# Study Guide: A Minibinder Against an ATPase Domain

The target is the histidine kinase/HSP90-like ATPase domain-containing protein from Nocardiopsaceae.

Target sequence: MNESLTVPASAAMVPVVRHGVAALLAGFDRVDDAELIASELVTSAVRASTGAITVGVTDTGTVRIKVTDQRGHRPRRAGDFAVDEDAPDGLGLCSTLADAMGATCFRSGDYTTWAELSPGPALH

Starting binder: QEVLAEFAFRKNKETGVWEFELPGVVDPEAFEEAFEEFLALFFDPDSDDYERVERSIEEKLEQ

Backbone model:
């Protein structure tokens, strides 16, 4: 399975993405984890993007959630503290829940983050 | 689409420790900026995982 959805870079779209991820991953035993990861990745992208955000979901036996934003390259400088104070308060959900994660920076200024989830073990 | 930098972390199933992977860096400044933001956002800076990840990164970069 390989599906994607594109949304405006708005915090109001976080619930929409979570719903979409849950629908695409119906029957995945870690769908709640996938929703939380998607929320965290999209929240980061919303803060940075100047254009629409694309959320990709793939399942090949391992689920990958992938968020691409259109941030463009801009150097960090002294004086951007309001954004920094909001950004460092992440909950660390990706590192707690994911089995792998990473990022890709493109010359276009697009930025992709992703996280992977393996199926959970059976309870017994 | 041309890649300026990409990096990943993968949890080692046997040790439970995150291992850093650095497939490529074409623009070191783009890498440094994105990487610091990624660490601050996705790892809890107070956790044992974050500290172990920093050591793994230092080891990979010393080659």
């Amino acid at each position: 399975m390989n599906e994607s959805l594109t949304v405006p870079a708005s915090a109001a779209m976080v619930p929409v993405v979570r719903h979409g991820v849950a629908a695409l991953l119906a029957g995945f035993d870690r769908v709640d984890d996938a929703e939380l990861i998607a929320s965290e990745l999209v929240t980061s992208a919303v803060r940075a993007s100047t254009g629409a955000i694309t959320v990709g979901v793939t399942d090949t036996g391992t689920v990958r959630i992938k968020v691409t934003d259109q941030r463009g390259h801009r150097p960090r400088r002294a004086g951007d503290f309001a954004v920094d104070e909001d950004a460092p308060d992440g909950l660390g959900l990706c590192s707690t829940l994911a089995d792998a994660m990473g990022a890709t920076c493109f010359r276009s200024g697009d930025y992709t983050t992703w996280a992977e989830l393996s199926p959970g073990p059976a309870l017994h | 689409q041309e890649v300026l930098a990409e990096f990943a972390f993968r949890k080692n199933k046997e040790t439970g420790v995150w291992e850093f992977e650095l497939p490529g860096v074409v623009d070191p400044e783009a890498f440094e900026e994105a990487f610091e933001e990624f660490l601050a956002l996705f790892f809890d800076p107070d956790s044992d995982d974050y500290e172990r990840v920093e050591r793994s990164i230092e080891e990979k970069l010393e080659q």

The structures here are computer models, and the binding effects are predictions scored from those models, not measurements.

## Q1M with E6F

Problem: Would Q1M and E6F, made together on the starting design, hurt how this binder sticks to the target?

Solution: No, likely no real effect; the mutant is predicted to rank about level. The starting design therefore remains the working design, since swaps are kept only when the mutant ranks higher. Binder Q1 lies against target F106 and hydrogen-bonds to S108 and D110; M1 keeps F106 but loses both hydrogen bonds. F6 stays on T104, as E6 did. Binder K11 and W18 each gain a hydrogen bond to the backbone of S95, which may offset the loss.

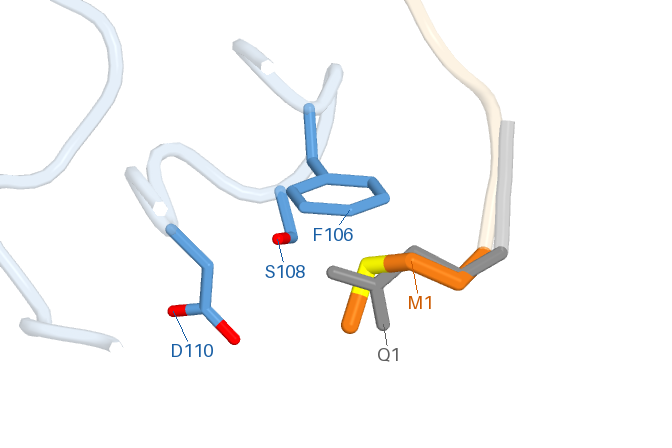
Close-up of Q1M with target residues F106, S108 and D110; the old side chain is gray, the new one orange and the target's residues blue. These views use one predicted model apiece and draw its polar contacts as dashes; only those that persist from model to model count as bonds in the text.

## A30V with P45L

Problem: Characterise the effect of A30V plus P45L on binding to the target.

Solution: Favourable: binding is predicted to improve, and both swaps join the working design. On the binder's first helix, A30 only grazes target H73 and C105, while V30 settles against C105. Position 45, in a loop, has no steady target contact before or after. Binder A34 loses its contact with Y111. A larger nonpolar side chain plausibly covers C105 better, but the pair was tested together, so P45L may share the credit.

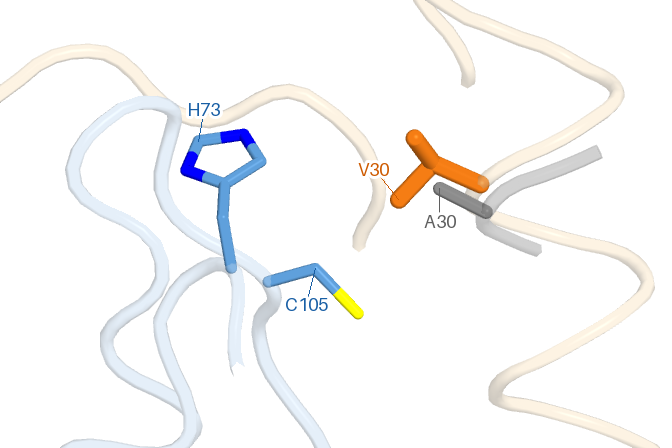
Close-up of A30V with target residues H73 and C105.

## E6D

Problem: Any binding benefit from E6D?

Solution: No benefit, no harm, by prediction; the working design keeps E6. This strand residue rests against target T104, and D6 hydrogen-bonds to T104 instead. Elsewhere, binder E37 gains a contact with F81. The swap preserves the negative charge and shortens the side chain only a little, which probably explains the small effect.

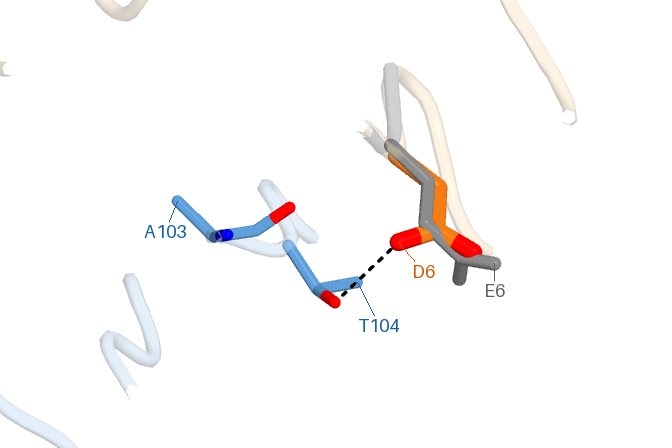
Close-up of E6D with target residues A103 and T104.

## A5V with F7I

Problem: Which better describes the A5V and F7I variant: a stronger binder than the working design, or a weaker one?

Solution: A weaker one, by a large predicted margin, so neither swap is kept. Both positions sit on the binder's first strand, and both keep their backbone pairing, with C105 and A103 respectively. What goes is the packing of the F7 side chain on A103. V30 also loses C105, and F42 trades S44 for L91. Isoleucine lacks phenylalanine's broad ring and may cover A103 less well, though the pair leaves A5V's share unknown.

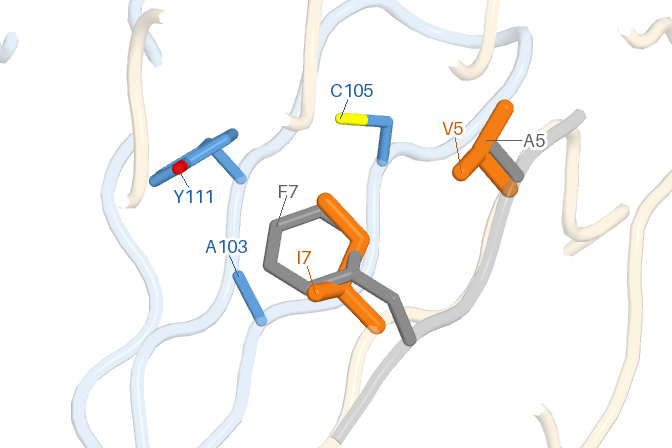
Close-up of F7I and A5V with target residues A103, C105 and Y111.

## K11R with E33R

Problem: Tell me what K11R and E33R, together, do to affinity for the target.

Solution: They leave it about unchanged, according to the prediction, and the working design stands. K11 pairs backbone to backbone with target D99. R11 keeps that pairing and adds a side-chain hydrogen bond to the backbone of S95. On the helix, E33 merely grazes R76, and R33 merely grazes R74 and R76. Position 11 keeps its positive charge, and position 33 has little contact to lose, so a small effect is reasonable.

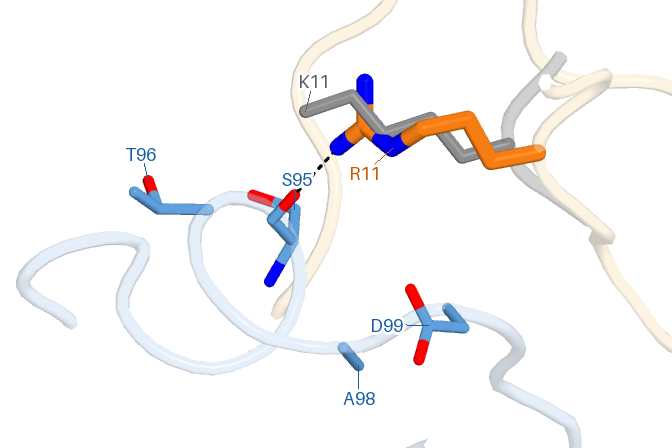
Close-up of K11R with target residues S95, T96, A98 and D99.

## L4F

Problem: Characterise the binding outcome of L4F.

Solution: Impaired binding is predicted, and L4 stays. This strand residue pairs through its backbone with target C105 while its side chain covers F106 and R107. F4 keeps the pairing and R107 but gives up F106 for H73. The likely reading is that the bulkier ring does not fit the place leucine fills beside F106.

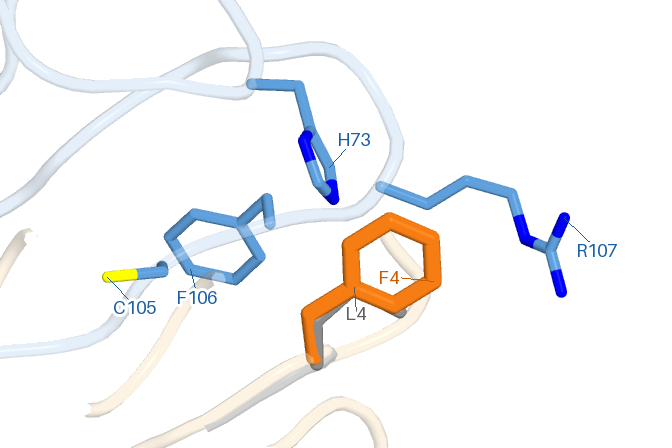
Close-up of L4F with target residues H73, C105, F106 and R107.

## A34S

Problem: Would A34S hurt how this binder sticks to the target?

Solution: No, it should help, actually; the mutant is predicted to rank higher, and S34 enters the working design. A34, on the first helix, only grazes target C105 and Y111, whereas S34 rests firmly on Y111. Binder W18 gains A98 and a hydrogen bond to the backbone of S95, and F42 gains backbone pairing with S95 while losing M101. A small polar side chain may simply suit the neighbourhood of tyrosine's polar hydroxyl.

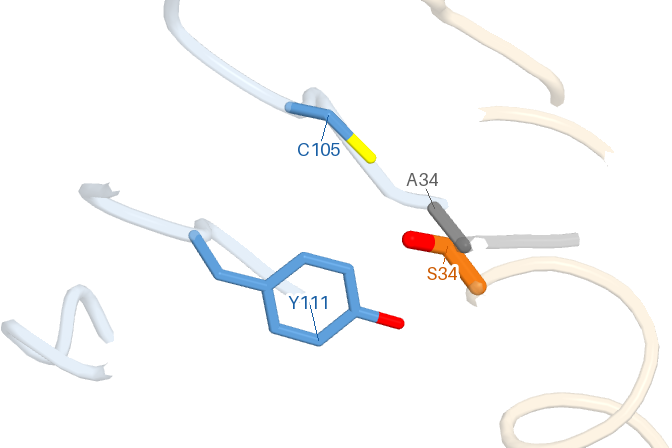
Close-up of A34S with target residues C105 and Y111.

## F43P

Problem: Characterise the effect of F43P on binding to the target.

Solution: Unfavourable: binding is predicted to suffer badly, and F43 is retained. This loop residue covers target S95 and M101, but P43 touches L91 and G92 instead. W18 loses A98, M101 and its hydrogen bond to the backbone of S95, although F42 picks up S95 and M101. Proline is smaller than phenylalanine and has no aromatic ring, so it probably cannot replace the lost cover.

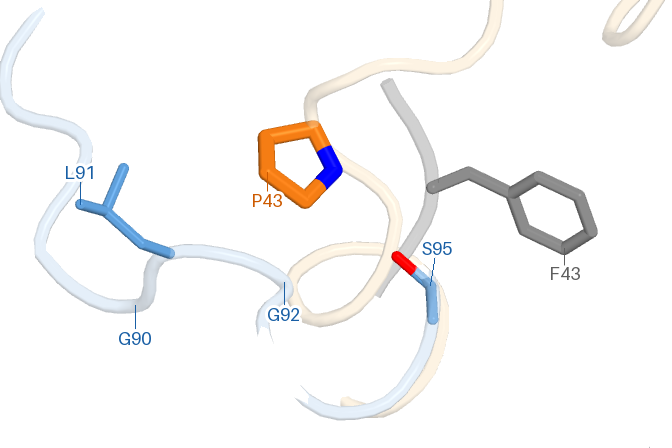
Close-up of F43P, with the old binder laid onto the new pose, and target residues G90, L91, G92 and S95.

## A5E with E33D

Problem: Any binding benefit from A5E and E33D as a pair?

Solution: None. It's a liability, and a large one by prediction, so the working design is unchanged. E5 keeps the backbone pairing with target C105 but loses the side-chain packing there. E33 only grazes R74, and D33 reaches nothing steadily. F38 loses T113 and F42 loses E40, while Q1 gains a hydrogen bond to D110. A charged side chain is likely a poor match for C105, though the two swaps are not separated.

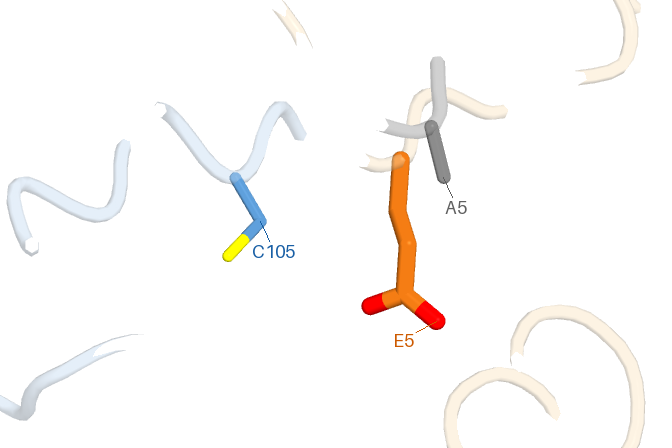
Close-up of A5E with target residue C105.

## F42V with E29D

Problem: Which better describes the F42V and E29D variant: a stronger binder than the working design, or a weaker one?

Solution: Neither; it is predicted to bind about equivalently, and neither swap is kept. Position 29 has no steady target contact in either form. F42, near the end of the first helix, covers target E40, L41, S44, C94 and T113; V42 touches L91 and M101 instead. It loses its backbone pairing with S95 but still hydrogen-bonds to S95 from its own backbone. Binder L41 gains packing and backbone pairing with target L91, which may compensate. The contacts alone would not have foretold a tie.

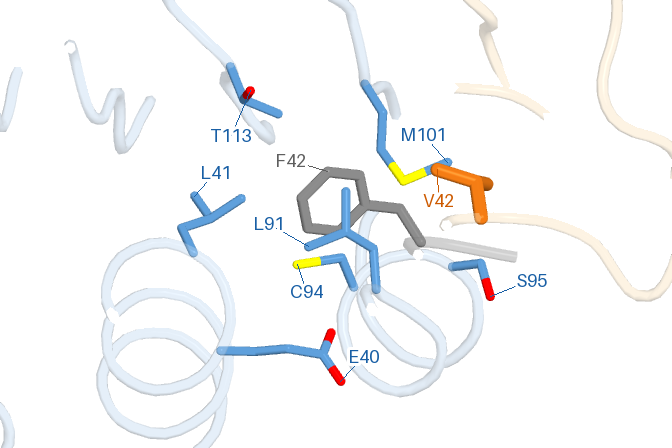
Close-up of F42V with target residues E40, L41, L91, C94, S95, M101 and T113.

## F7G

Problem: Tell me what F7G does to affinity for the target.

Solution: Lowers it, and by a lot, in the prediction; F7 stays. Here position 7 is tested alone. G7 keeps the backbone pairing with target A103 but has no side chain to lay on it. Binder A5 and V30 both lose C105, while E6 gains a hydrogen bond to T104. The pairing evidently is not enough by itself, and the missing aromatic side chain is the likely cause.

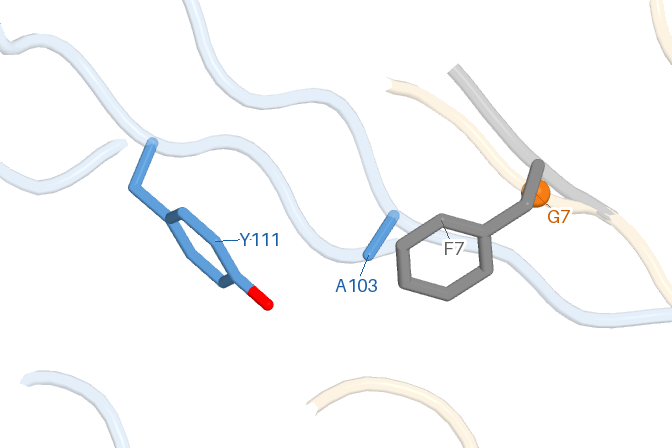
Close-up of F7G with target residues A103 and Y111.

## W18F with L41Q

Problem: Characterise the binding outcome of W18F and L41Q made together.

Solution: Improved binding is predicted, and both swaps are carried forward. On the second strand, F18 keeps W18's contacts with target S95, A100 and M101 but loses A98, D99 and the hydrogen bond to the backbone of S95. On the helix, L41 only grazes its neighbours, while Q41 settles on S44. Binder K11 gains hydrogen bonds to the backbone of T96 and A98. Polar glutamine plausibly suits polar S44 better than leucine does, but the credit belongs to the pair.

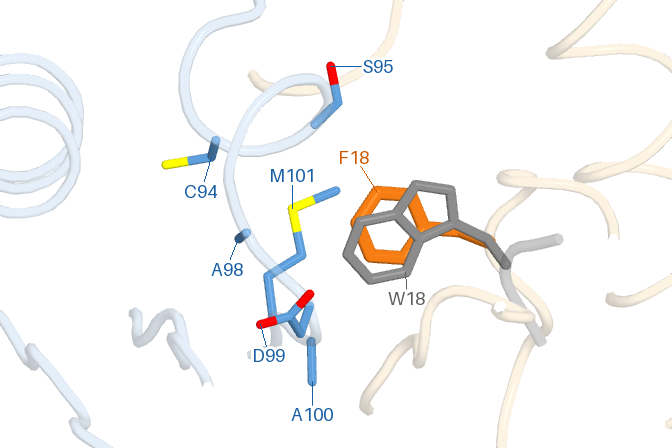
Close-up of W18F with target residues C94, S95, A98, D99, A100 and M101.

## Q41S

Problem: Would Q41S hurt how this binder sticks to the target?

Solution: No, likely no real effect, and the working design keeps Q41. The glutamine rests on target S44; the shorter serine only grazes S44, G90 and L91. Both side chains are polar and uncharged, which may be why the prediction hardly moves.

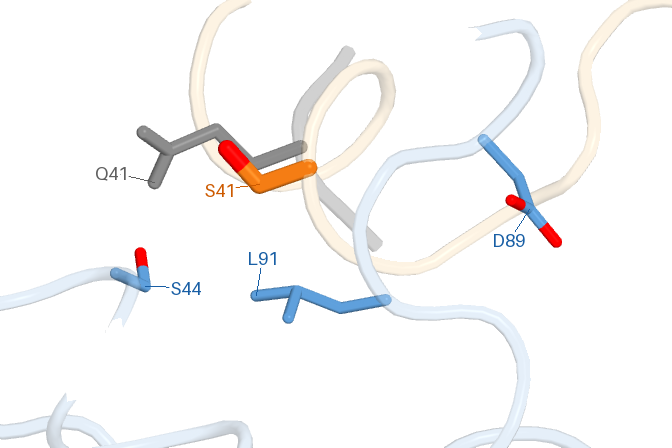
Close-up of Q41S with target residues S44, D89 and L91.

## A40D with Q41S

Problem: Characterise the effect of A40D plus Q41S on binding to the target.

Solution: Unfavourable: binding is predicted to suffer greatly, and the working design stands. S41 again only grazes the target, at E40 and S44. Position 40 of the binder has no steady target contact in either form. K11 loses its hydrogen bond to the backbone of S95, and F18 loses A100 and M101. Since Q41S alone is near neutral, suspicion falls on the new negative charge of D40, but the contacts don't show how it does harm.

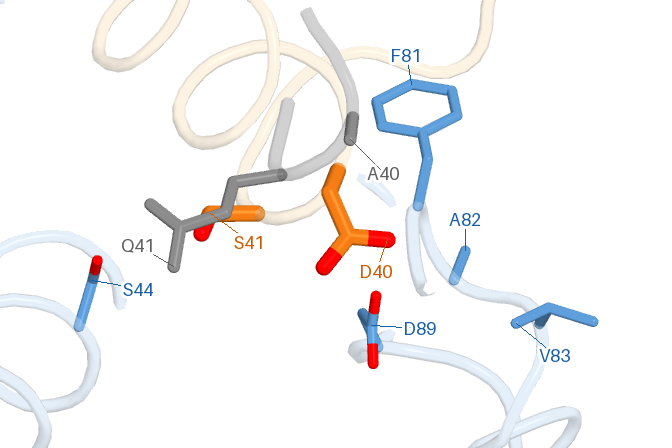
Close-up of Q41S and A40D with target residues S44, F81, A82, V83 and D89.

## F42L with K60Y

Problem: Any binding benefit from F42L and K60Y together?

Solution: None. It's a liability, with a large predicted loss, so both swaps are dropped. L42 keeps target M101 and gains S95 but gives up E40, L41, C94 and T113. Position 60, on the second helix, has no steady target contact before or after. Binder F43 loses M101, while Q41 gains packing and backbone pairing with L91. Losing the ring at 42 is not a sufficient explanation, because F42V sheds similar contacts at little predicted cost. The cause stays open.

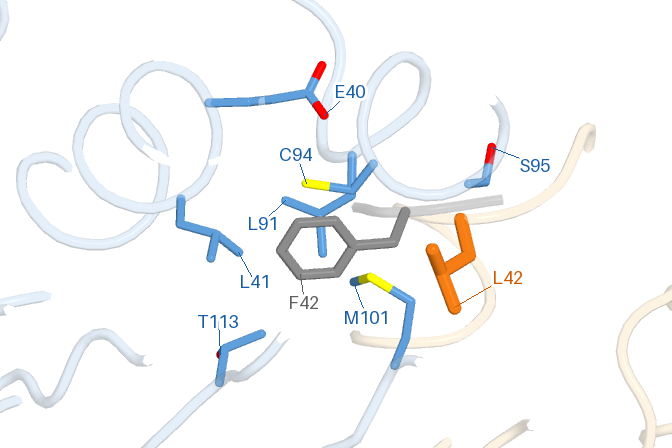
Close-up of F42L with target residues E40, L41, L91, C94, S95, M101 and T113.

## Q41S with K60Y

Problem: Which better describes the Q41S and K60Y variant: a stronger binder than the working design, or a weaker one?

Solution: A weaker one, by a wide predicted margin; Q41 and K60 remain. S41 grazes target E40, S44, R47 and L91 rather than resting on S44, and K11 loses its hydrogen bond to the backbone of S95. As Q41S alone is near neutral, K60Y is the likelier culprit. It replaces a positive charge with an aromatic ring, yet touches no target residue steadily, so the contacts leave the mechanism unexplained.

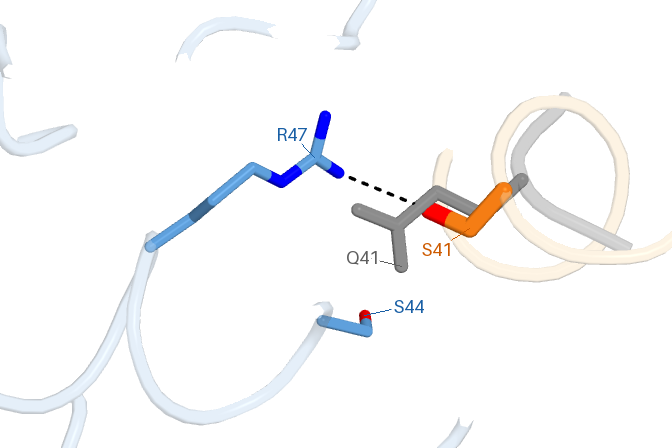
Close-up of Q41S with target residues S44 and R47.

## F9I with Q41K

Problem: Tell me what F9I and Q41K, as a pair, do to affinity for the target.

Solution: They lower it sharply, by prediction, and neither is kept. I9 holds the backbone pairing with target M101 and even adds packing there. K41 hydrogen-bonds to S44 and gains packing and backbone pairing with L91, but its positive charge lies close to that of R71. F18 loses A100, F42 loses E40, and K11 loses its hydrogen bond to the backbone of A98. Repulsion between K41 and R71 is a plausible contributor, though F9I is not cleared.

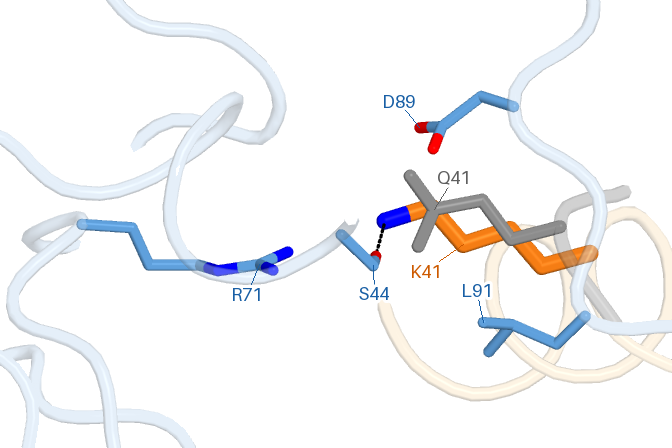
Close-up of Q41K with target residues S44, R71, D89 and L91.

## Q1S with K11R

Problem: Characterise the binding outcome of Q1S combined with K11R.

Solution: Essentially unchanged binding is predicted, and the working design stays as it is. S1 keeps Q1's contact with target F106 and hydrogen-bonds to the backbone of S108. R11 keeps the backbone pairing with D99 and the hydrogen bonds to the backbone of S95 and A98, losing only the one to T96. The retained positive charge at 11 fits the small effect.

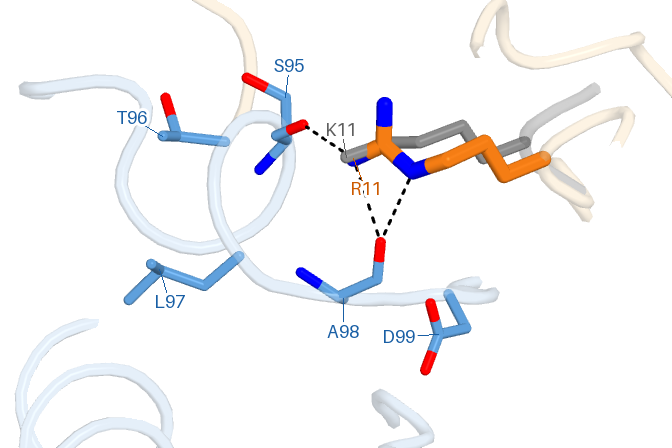
Close-up of K11R with target residues S95, T96, L97, A98 and D99.

## Q1S

Problem: Would Q1S, on its own, hurt how this binder sticks to the target?

Solution: No, likely no real effect; Q1 stays. S1 still lies on target F106 but lacks the hydrogen bond to S108. That bond probably contributes little, which agrees with the level result when Q1M also gave it up.

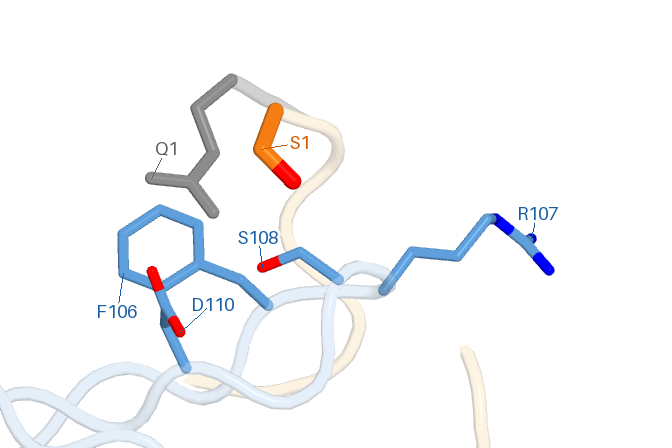
Close-up of Q1S with target residues F106, R107, S108 and D110.

## The final design

The best design overall is the starting binder with A30V, P45L, A34S, W18F and L41Q. It is predicted to rank far better than the start.

Final binder: QEVLAEFAFRKNKETGVFEFELPGVVDPEVFEESFEEFLAQFFDLDSDDYERVERSIEEKLEQ

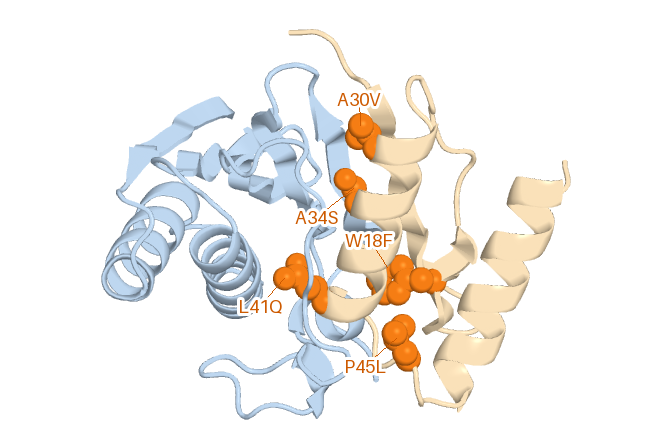
The whole final complex, with the target pale blue, the binder pale orange and the side chains that differ from the start shown as orange spheres.

## What this target wants from a binder

The predictions favor a binder strand, residues 2 to 11, paired with the target strand running from D99 to R107. Pairing alone does not suffice. Position 7 needs its large aromatic side chain on A103, and glycine there is costly. Position 4 prefers leucine to phenylalanine beside F106. Position 5 is best left as small alanine, since valine and glutamate both appear in much weaker pairs, though neither was tested alone. Position 11 accepts lysine or arginine, and positions 1 and 6 are forgiving.

Against C94 to M101, an aromatic residue suits position 18, and position 43 should keep phenylalanine and avoid proline. Position 42 is ambiguous: valine passes and leucine fails, each with a partner swap. On the helix, valine at 30 facing C105 and serine at 34 facing Y111 look favorable. Position 41 suits an uncharged polar residue near S44, while lysine near R71 is suspect. The salt bridges E2 to R107, R10 to E116 and E37 to R71 are worth keeping, though no mutant tests them.

Finally, positions away from the interface still deserve care: A40D and K60Y look harmful in the predictions without steadily touching the target.